Designing a minibinder for a bacterial HIT domain-containing protein

The target is a bacterial HIT domain-containing protein: MNPTIEKFGWPATLIAEFTHWVVLLRPAQPTLGSLILAAKSDATAFGDLPAQAHAELKTVTAAIETALGKAVGYAKINYLMLMMVDPHVHFHVIPRYEGTRSAAGLTVADSGWPGQPDLGSAVKLDSELDNVKAWMKNCFDNEMK

The starting minibinder is: SEEEFENLSPELQRLVAQVRSAINQAAIIADEGDSEDVEEAIERAQRLLDKLKEAAERGEGGGSADEQYSLQQLLARIEEALERVKERAAQ

Folding the sequences together gives this model.
Amino acid sequence: MNPTIEKFGWPATLIAEFTHWVVLLRPAQPTLGSLILAAKSDATAFGDLPAQAHAELKTVTAAIETALGKAVGYAKINYLMLMMVDPHVHFHVIPRYEGTRSAAGLTVADSGWPGQPDLGSAVKLDSELDNVKAWMKNCFDNEMK
Amino acid sequence: SEEEFENLSPELQRLVAQVRSAINQAAIIADEGDSEDVEEAIERAQRLLDKLKEAAERGEGGGSADEQYSLQQLLARIEEALERVKERAAQ
């Protein structure tokens, strides 16, 4: 796994693995169910990913959107490709909703709704990491059947 | 909320947007970067927040009751967000 994936807590944060991508639980949750979608490639530019990684995004984003739709009933989903700090290709995947959502012992408001995501208000996962991960993996496991 | 933001004067809207942007940048650095870069980002966010507070104290929002209430609500959330970033950066 590349260093960017490891910085997001792999393998402890691993939700789902694909051929060219991993889906990680975002360690700080701006909204409940926030994820990191990271390419396994060492590429540092989106256009430099292998062609098959681009093709796989259709499958990966469908799985993400179905799982998060079930998990939190989002109104919109944001994919933020920033790479200003960690250089390998990744998206912050942030489900957006009005009000709050609750699961796995957490209640998280989307305090940026309907504007841009409020990354500052994110809830850092410490003792709740295992519970939130198990909840999210269950949502993905049902989708991947 | 969007209504609270839209109740603000254009100058206060600009300052709020600047503070939120600086806090988001500090949050990204705190969640992904090293501690030296995050300290500078937090200091920038704090300076912009102080500027917004000074503008609020001078009544630069025109002084309507609706605007003052909206600004107080936004400031409370903005301050909480910056405190959460500081807490994450200290871990």

Every structure and binding effect described here is predicted by computation rather than measured.

Trial 1. What happens when binder Ala81 is mutated to Ser? This helix 4 alanine rests against target Gly120. Result: Predicted binding is much stronger, and the variant becomes the template. Ser81 keeps the Gly120 contact and adds hydrogen bonds to target Asp118 and the Ser121 backbone. A hydroxyl seems to suit this spot, reaching polar partners while adding little bulk.

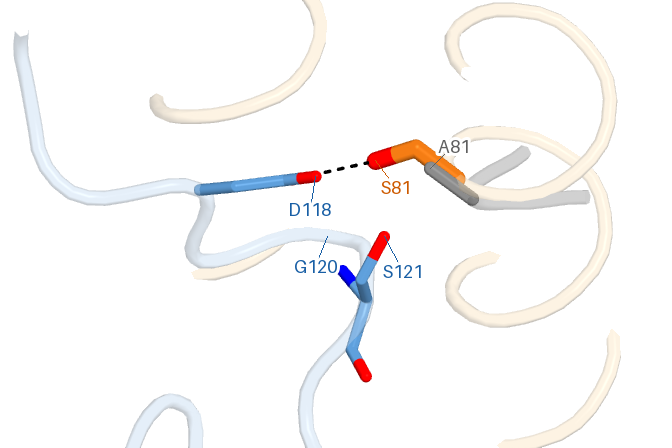
Ala81 to Ser beside target Asp118, Gly120 and Ser121, with the old side chain gray, the new one orange and target residues blue. Throughout, dashed lines are the polar contacts of just the one model drawn; the text counts only contacts that most of the models share.

Trial 2. What about binder Glu2 to Ala? The glutamate, in helix 1, lies against target Pro114. Result: The mutation is predicted to be helpful and joins Ser81 in the template. Ala2 still touches Pro114, so that contact needs no charge. Elsewhere, binder Arg20 gains a salt bridge to target Asp118 and a hydrogen bond to the Ser111 backbone, and the binder's Ala17 backbone bonds to target Gln116. A few other contacts go, but the benefit may come from this resettling.

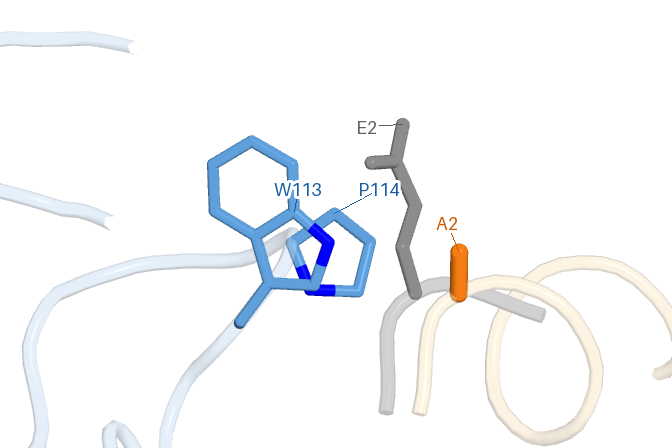
Glu2 to Ala near target Trp113 and Pro114, with the old binder laid onto the new pose.

Trial 3. How does binder Asp31 to Glu fare? In the template, this helix 2 aspartate only grazes target Ala28. Result: It is expected to reduce affinity sharply. Glu31 forms a salt bridge with target Arg26, while binder Arg20 loses its bond to Ser111. These contacts do little to explain so large a drop.

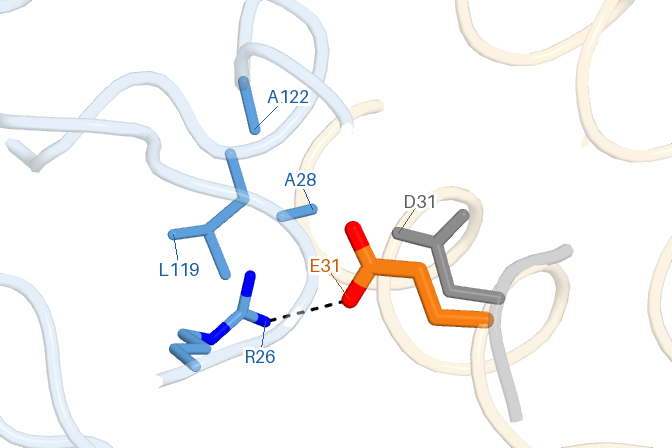
Asp31 to Glu near target Arg26, Ala28, Leu119 and Ala122.

Trial 4. What does binder Asp66 to Ser do? The aspartate sits in helix 4 and has no lasting contact with the target. Result: The mutation is predicted to be neutral, and the template stays as it is. Ser66 is also out of reach, which probably explains why the lost charge matters so little.

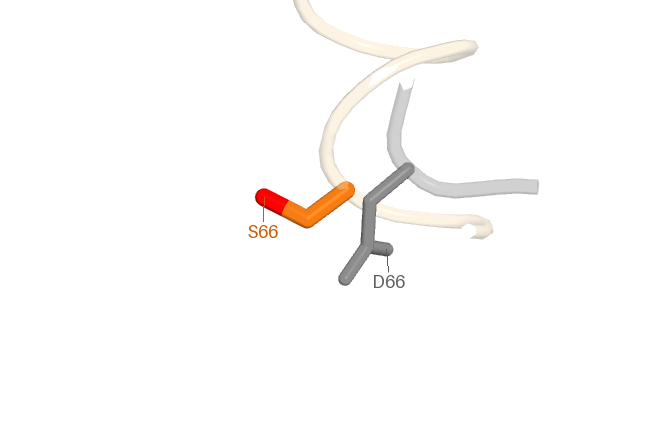
Asp66 to Ser, with no target residue close enough to draw.

Trial 5. What if binder Glu36 becomes Lys? This reverses a charge in helix 3, at a position with no steady partner on the target. Result: Predicted binding is essentially unchanged, and the mutation is not kept. Lys36 finds no partner either, so the sign of this charge appears unimportant.

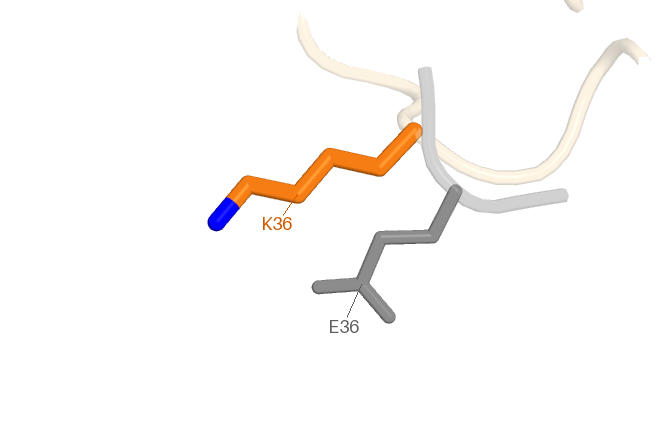
Glu36 to Lys, with no target residue near enough to show.

Trial 6. How does binder Ser81 to Ile compare? The serine touches target Gly120 and hydrogen bonds to Asp118 and the Ser121 backbone. Result: The mutation is predicted to be very harmful. Ile81 retains only the Gly120 contact, and binder residues 2, 17 and 20 lose contacts too. Neither Ala nor Ile can make serine's side-chain hydrogen bonds, which points to the hydroxyl as the useful feature.

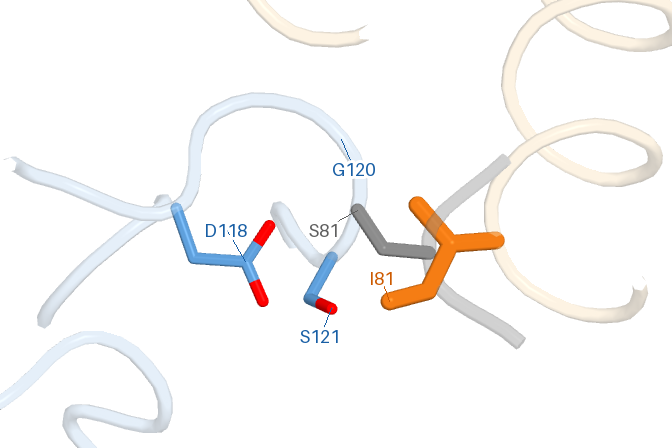
Ser81 to Ile beside target Asp118, Gly120 and Ser121.

Trial 7. What follows from binder Ala27 to Asn? This helix 2 alanine presses against target Leu119. Result: Predicted binding is far weaker. The variant has no reliable modelled pose, so its contacts cannot be read. Plausibly, a larger, polar side chain fits poorly where a methyl group met the leucine.

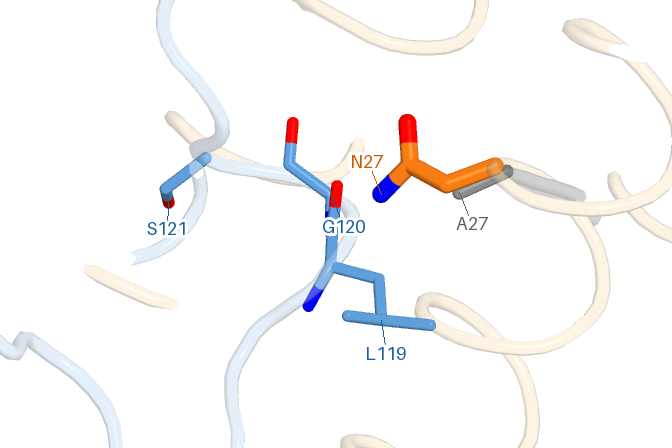
Ala27 to Asn near target Leu119, Gly120 and Ser121, with the variant laid onto the template's pose.

Trial 8. What happens with binder Ile28 to Tyr? The isoleucine, in helix 2, makes hydrophobic contacts with target Met84 and Leu119. Result: The mutation is predicted to be strongly deleterious. Tyr28 touches target Leu82, Met84, Val85 and His92 and hydrogen bonds to the Met83 and Met84 backbone, but it leaves Leu119. Binder Ala17 and Arg20 also lose their polar links. The big ring may shift the helix, costing more than its new contacts repay.

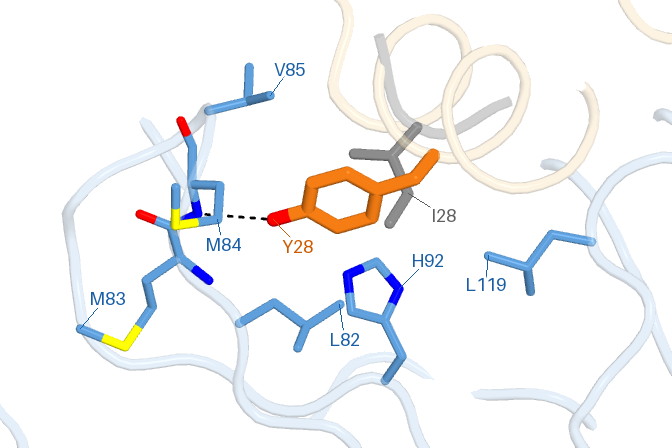
Ile28 to Tyr among target Leu82, Met83, Met84, Val85, His92 and Leu119.

Trial 9. What about binder Arg20 to Val? From helix 2, the arginine pairs with target Asp118 and hydrogen bonds to the Ser111 backbone. Result: Valine is expected to reduce affinity. It lies against target Gln116 but makes neither polar interaction. Reaching those partners likely takes a long, positively charged side chain.

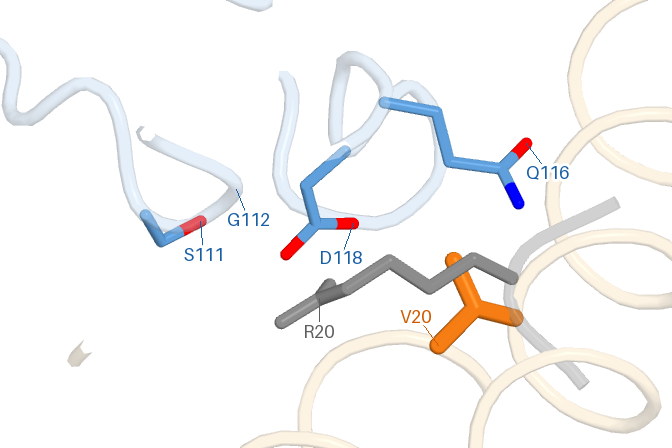
Arg20 to Val near target Ser111, Gly112, Gln116 and Asp118.

Trial 10. How does binder Glu32 to Asp fare? This helix 2 glutamate touches target Phe8, Val85 and Asp86, despite sharing the last one's charge, and its backbone hydrogen bonds to Lys7. Result: Predicted binding is much weaker. Asp32 still touches Phe8 and Val85, but loses the Lys7 bond and the packing against Asp86 while its charge remains close by. The shorter chain seems to keep the repulsion and give up some of the fit.

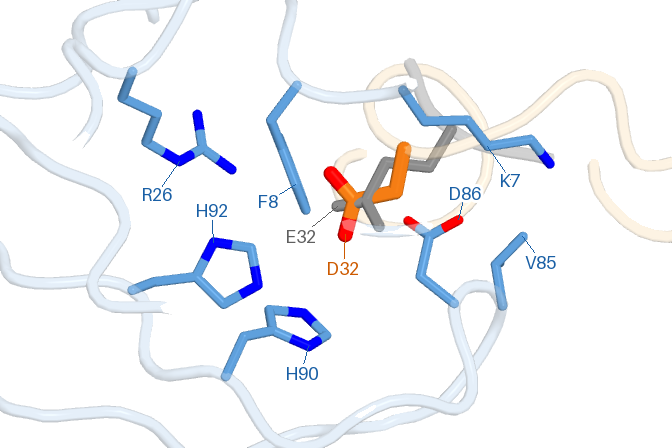
Glu32 to Asp near target Lys7, Phe8, Val85 and Asp86.

Trial 11. What does binder Arg88 to Leu do? The arginine extends from helix 4 to hydrogen bond with the backbone of target Leu119 and Gly120. Result: This is predicted to be very harmful. Leu88 has no steady contact with the target, and binder Ser81 loses its bond to Ser121. Exposed backbone carbonyls favor hydrogen bond donors, and leucine's side chain has none.

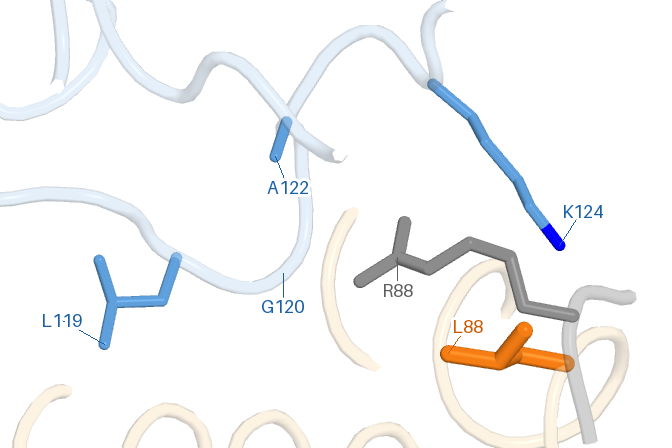
Arg88 to Leu near target Leu119, Gly120, Ala122 and Lys124.

Trial 12. What if binder Asn24 becomes Ile? This helix 2 asparagine lies against target Leu119 and hydrogen bonds to the backbone of Pro117 and Leu119. Result: The mutation is expected to reduce affinity greatly, and the modelled pose becomes uncertain. Isoleucine cannot replace the amide's hydrogen bonds, which suggests they help hold the binder in place.

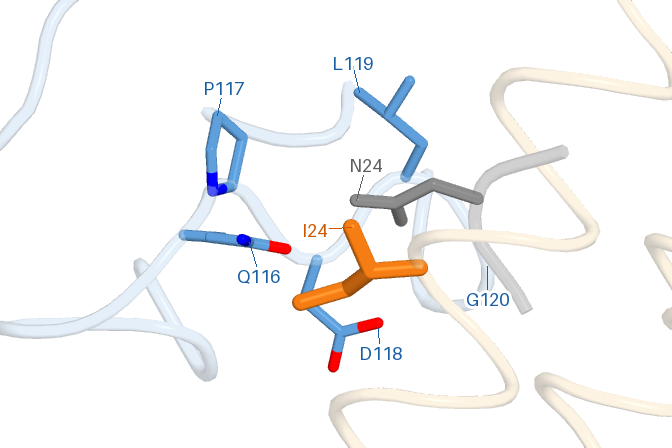
Asn24 to Ile beside target Gln116, Pro117, Asp118, Leu119 and Gly120.

Trial 13. How does binder Asp31 to Asn compare? The mutation removes the charge but keeps the size of a residue that just brushes target Ala28. Result: Asparagine is predicted to be strongly deleterious. It scarcely meets target Arg26 and Ala28, while binder Arg20, Ile28 and Arg88 each lose a contact. With Glu also faring badly, both the length and charge of Asp may matter, though its own contacts do not show why.

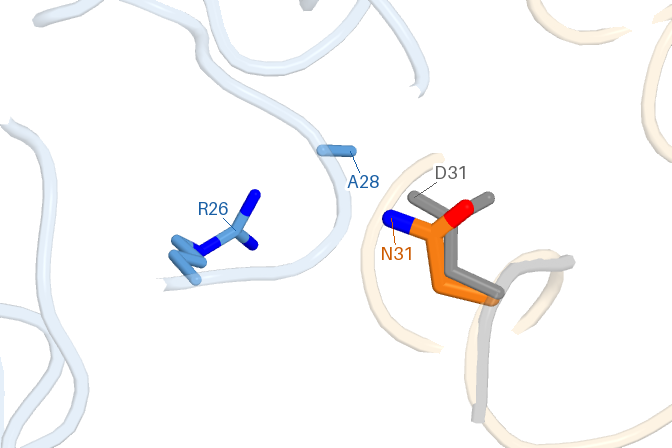
Asp31 to Asn near target Arg26 and Ala28.

Trial 14. What happens when binder Ala27 is mutated to Lys? A long, charged chain replaces the methyl group that meets target Leu119. Result: Predicted binding drops steeply, with no dependable pose. Lys and Asn are both larger and more polar than Ala, so crowding, polarity or both could be responsible.

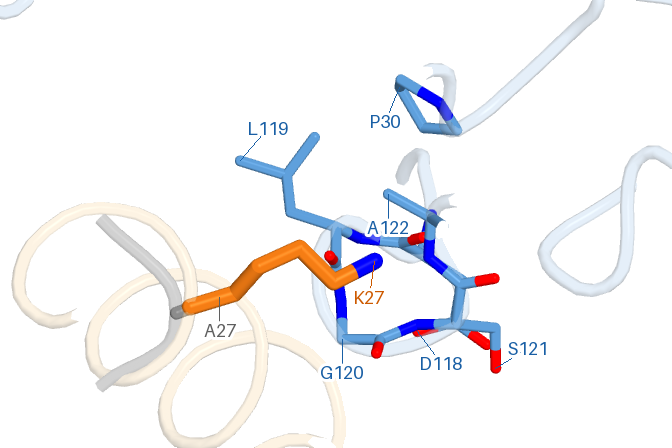
Ala27 to Lys near target Pro30 and Asp118 through Ala122, with the variant laid onto the template's pose.

Trial 15. What about binder Glu32 to Trp? The glutamate contacts target Phe8, Val85 and Asp86, with a backbone hydrogen bond to Lys7. Result: The mutation is predicted to be harmful, though less so than Asp. Trp32 keeps the Lys7 bond and lies against target Lys7, Phe8, Arg26 and Pro27. It leaves Val85 and Asp86, and binder Gln25 and Ile28 lose Met84. Removing the charge repulsion apparently does not make up for the altered fit.

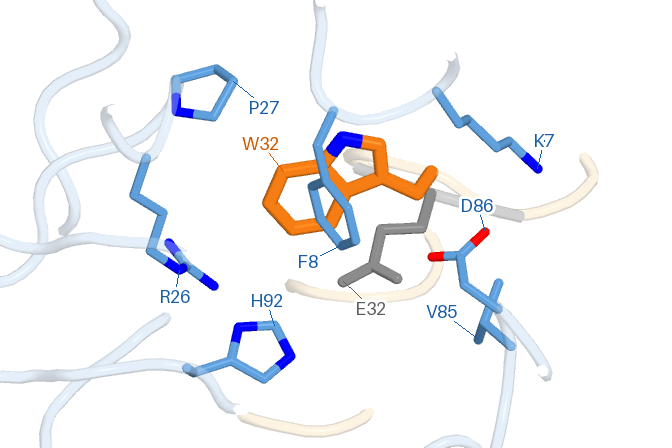
Glu32 to Trp among target Lys7, Phe8, Arg26, Pro27, Val85 and Asp86.

Trial 16. What does binder Gly33 to Ala do? The glycine sits in the loop after helix 2, only skimming target Lys7 and Val85. Result: Alanine is expected to reduce affinity substantially. It settles against Val85, and other contacts are gained, so the contacts do not account for the loss. The loop may need a backbone shape that glycine adopts more easily.

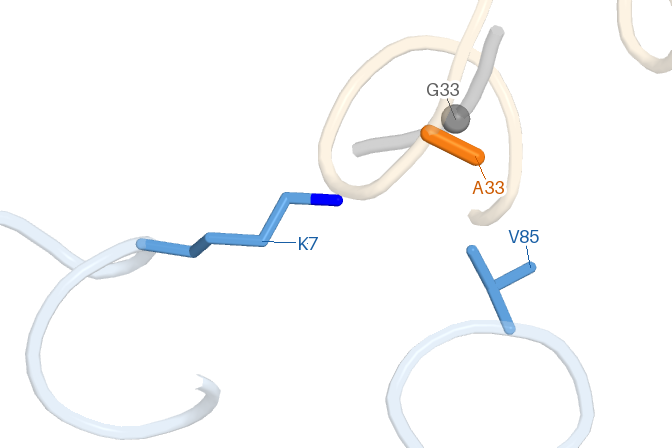
Gly33 to Ala near target Lys7 and Val85.

Trial 17. How does binder Arg88 to Ile fare? The arginine donates hydrogen bonds to the backbone of target Leu119 and Gly120. Result: Predicted binding is far weaker. Like leucine, Ile88 makes no lasting contact, and new polar interactions at binder Asp31 and Glu32 do not compensate. Both variants suggest a need for arginine's reach and donor groups.

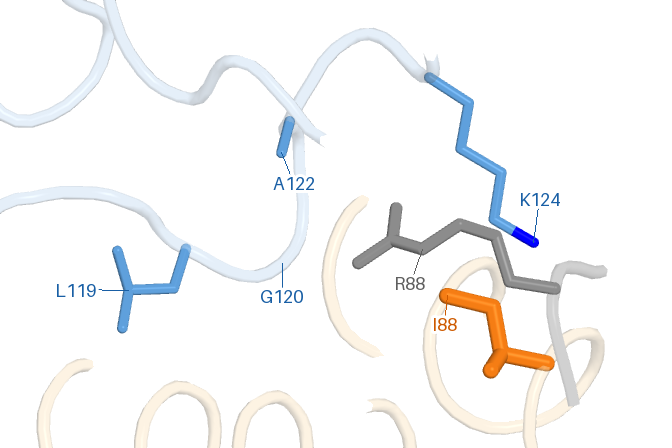
Arg88 to Ile near target Leu119, Gly120, Ala122 and Lys124.

Trial 18. What if binder Ala65 becomes Pro? The alanine lies at the start of helix 4, with no steady target contact. Result: The mutation is predicted to be harmless but offers no gain, and is not kept. Pro65 also stays clear of the target, and proline is often tolerated in a helix's first turn.

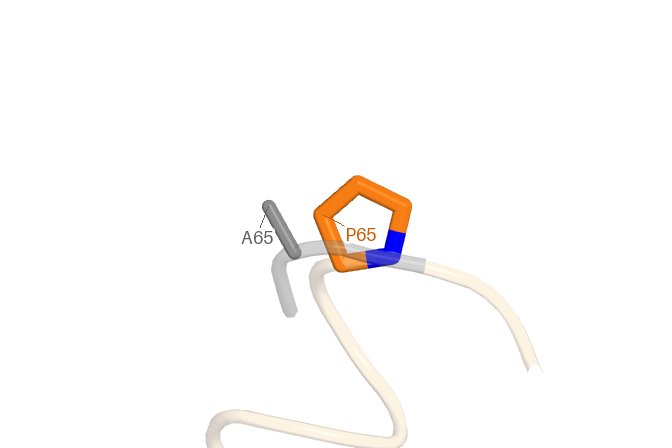
Ala65 to Pro, with no target residue close enough to draw.

The best design is the template from trial 2, which carries Ala81 to Ser and Glu2 to Ala and is predicted to bind much more strongly than the start, in a confidently modelled pose: SAEEFENLSPELQRLVAQVRSAINQAAIIADEGDSEDVEEAIERAQRLLDKLKEAAERGEGGGSADEQYSLQQLLARIEESLERVKERAAQ

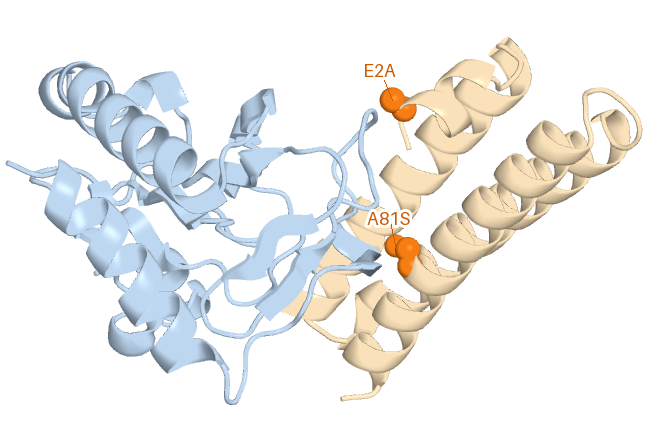
The final complex, with the target pale blue, the binder pale orange and the side chains that differ from the start as orange spheres.

So what does this target want? The predictions favor a binder whose helices 2 and 4 meet the target stretch from Gln116 to Ser121 with well-placed hydrogen bonds, many of them to backbone. On the binder, that means an amide at Asn24, a small hydroxyl at Ser81, and long, positive donors at Arg20 and Arg88. Around target Leu119 and Met84, they favor a small Ala27 and an aliphatic Ile28. Glu32 is preferred against target Phe8 and Val85, and Ala over Glu at binder position 2.

The predictions argue against hydrophobic replacements for those hydrogen bonding residues, larger polar side chains at binder position 27, and the aromatic rings tried at 28 and 32. Binder Asp31 and Gly33 are best left alone despite their faint contacts, while the mutations tried at 36, 65 and 66, away from the interface, make little predicted difference.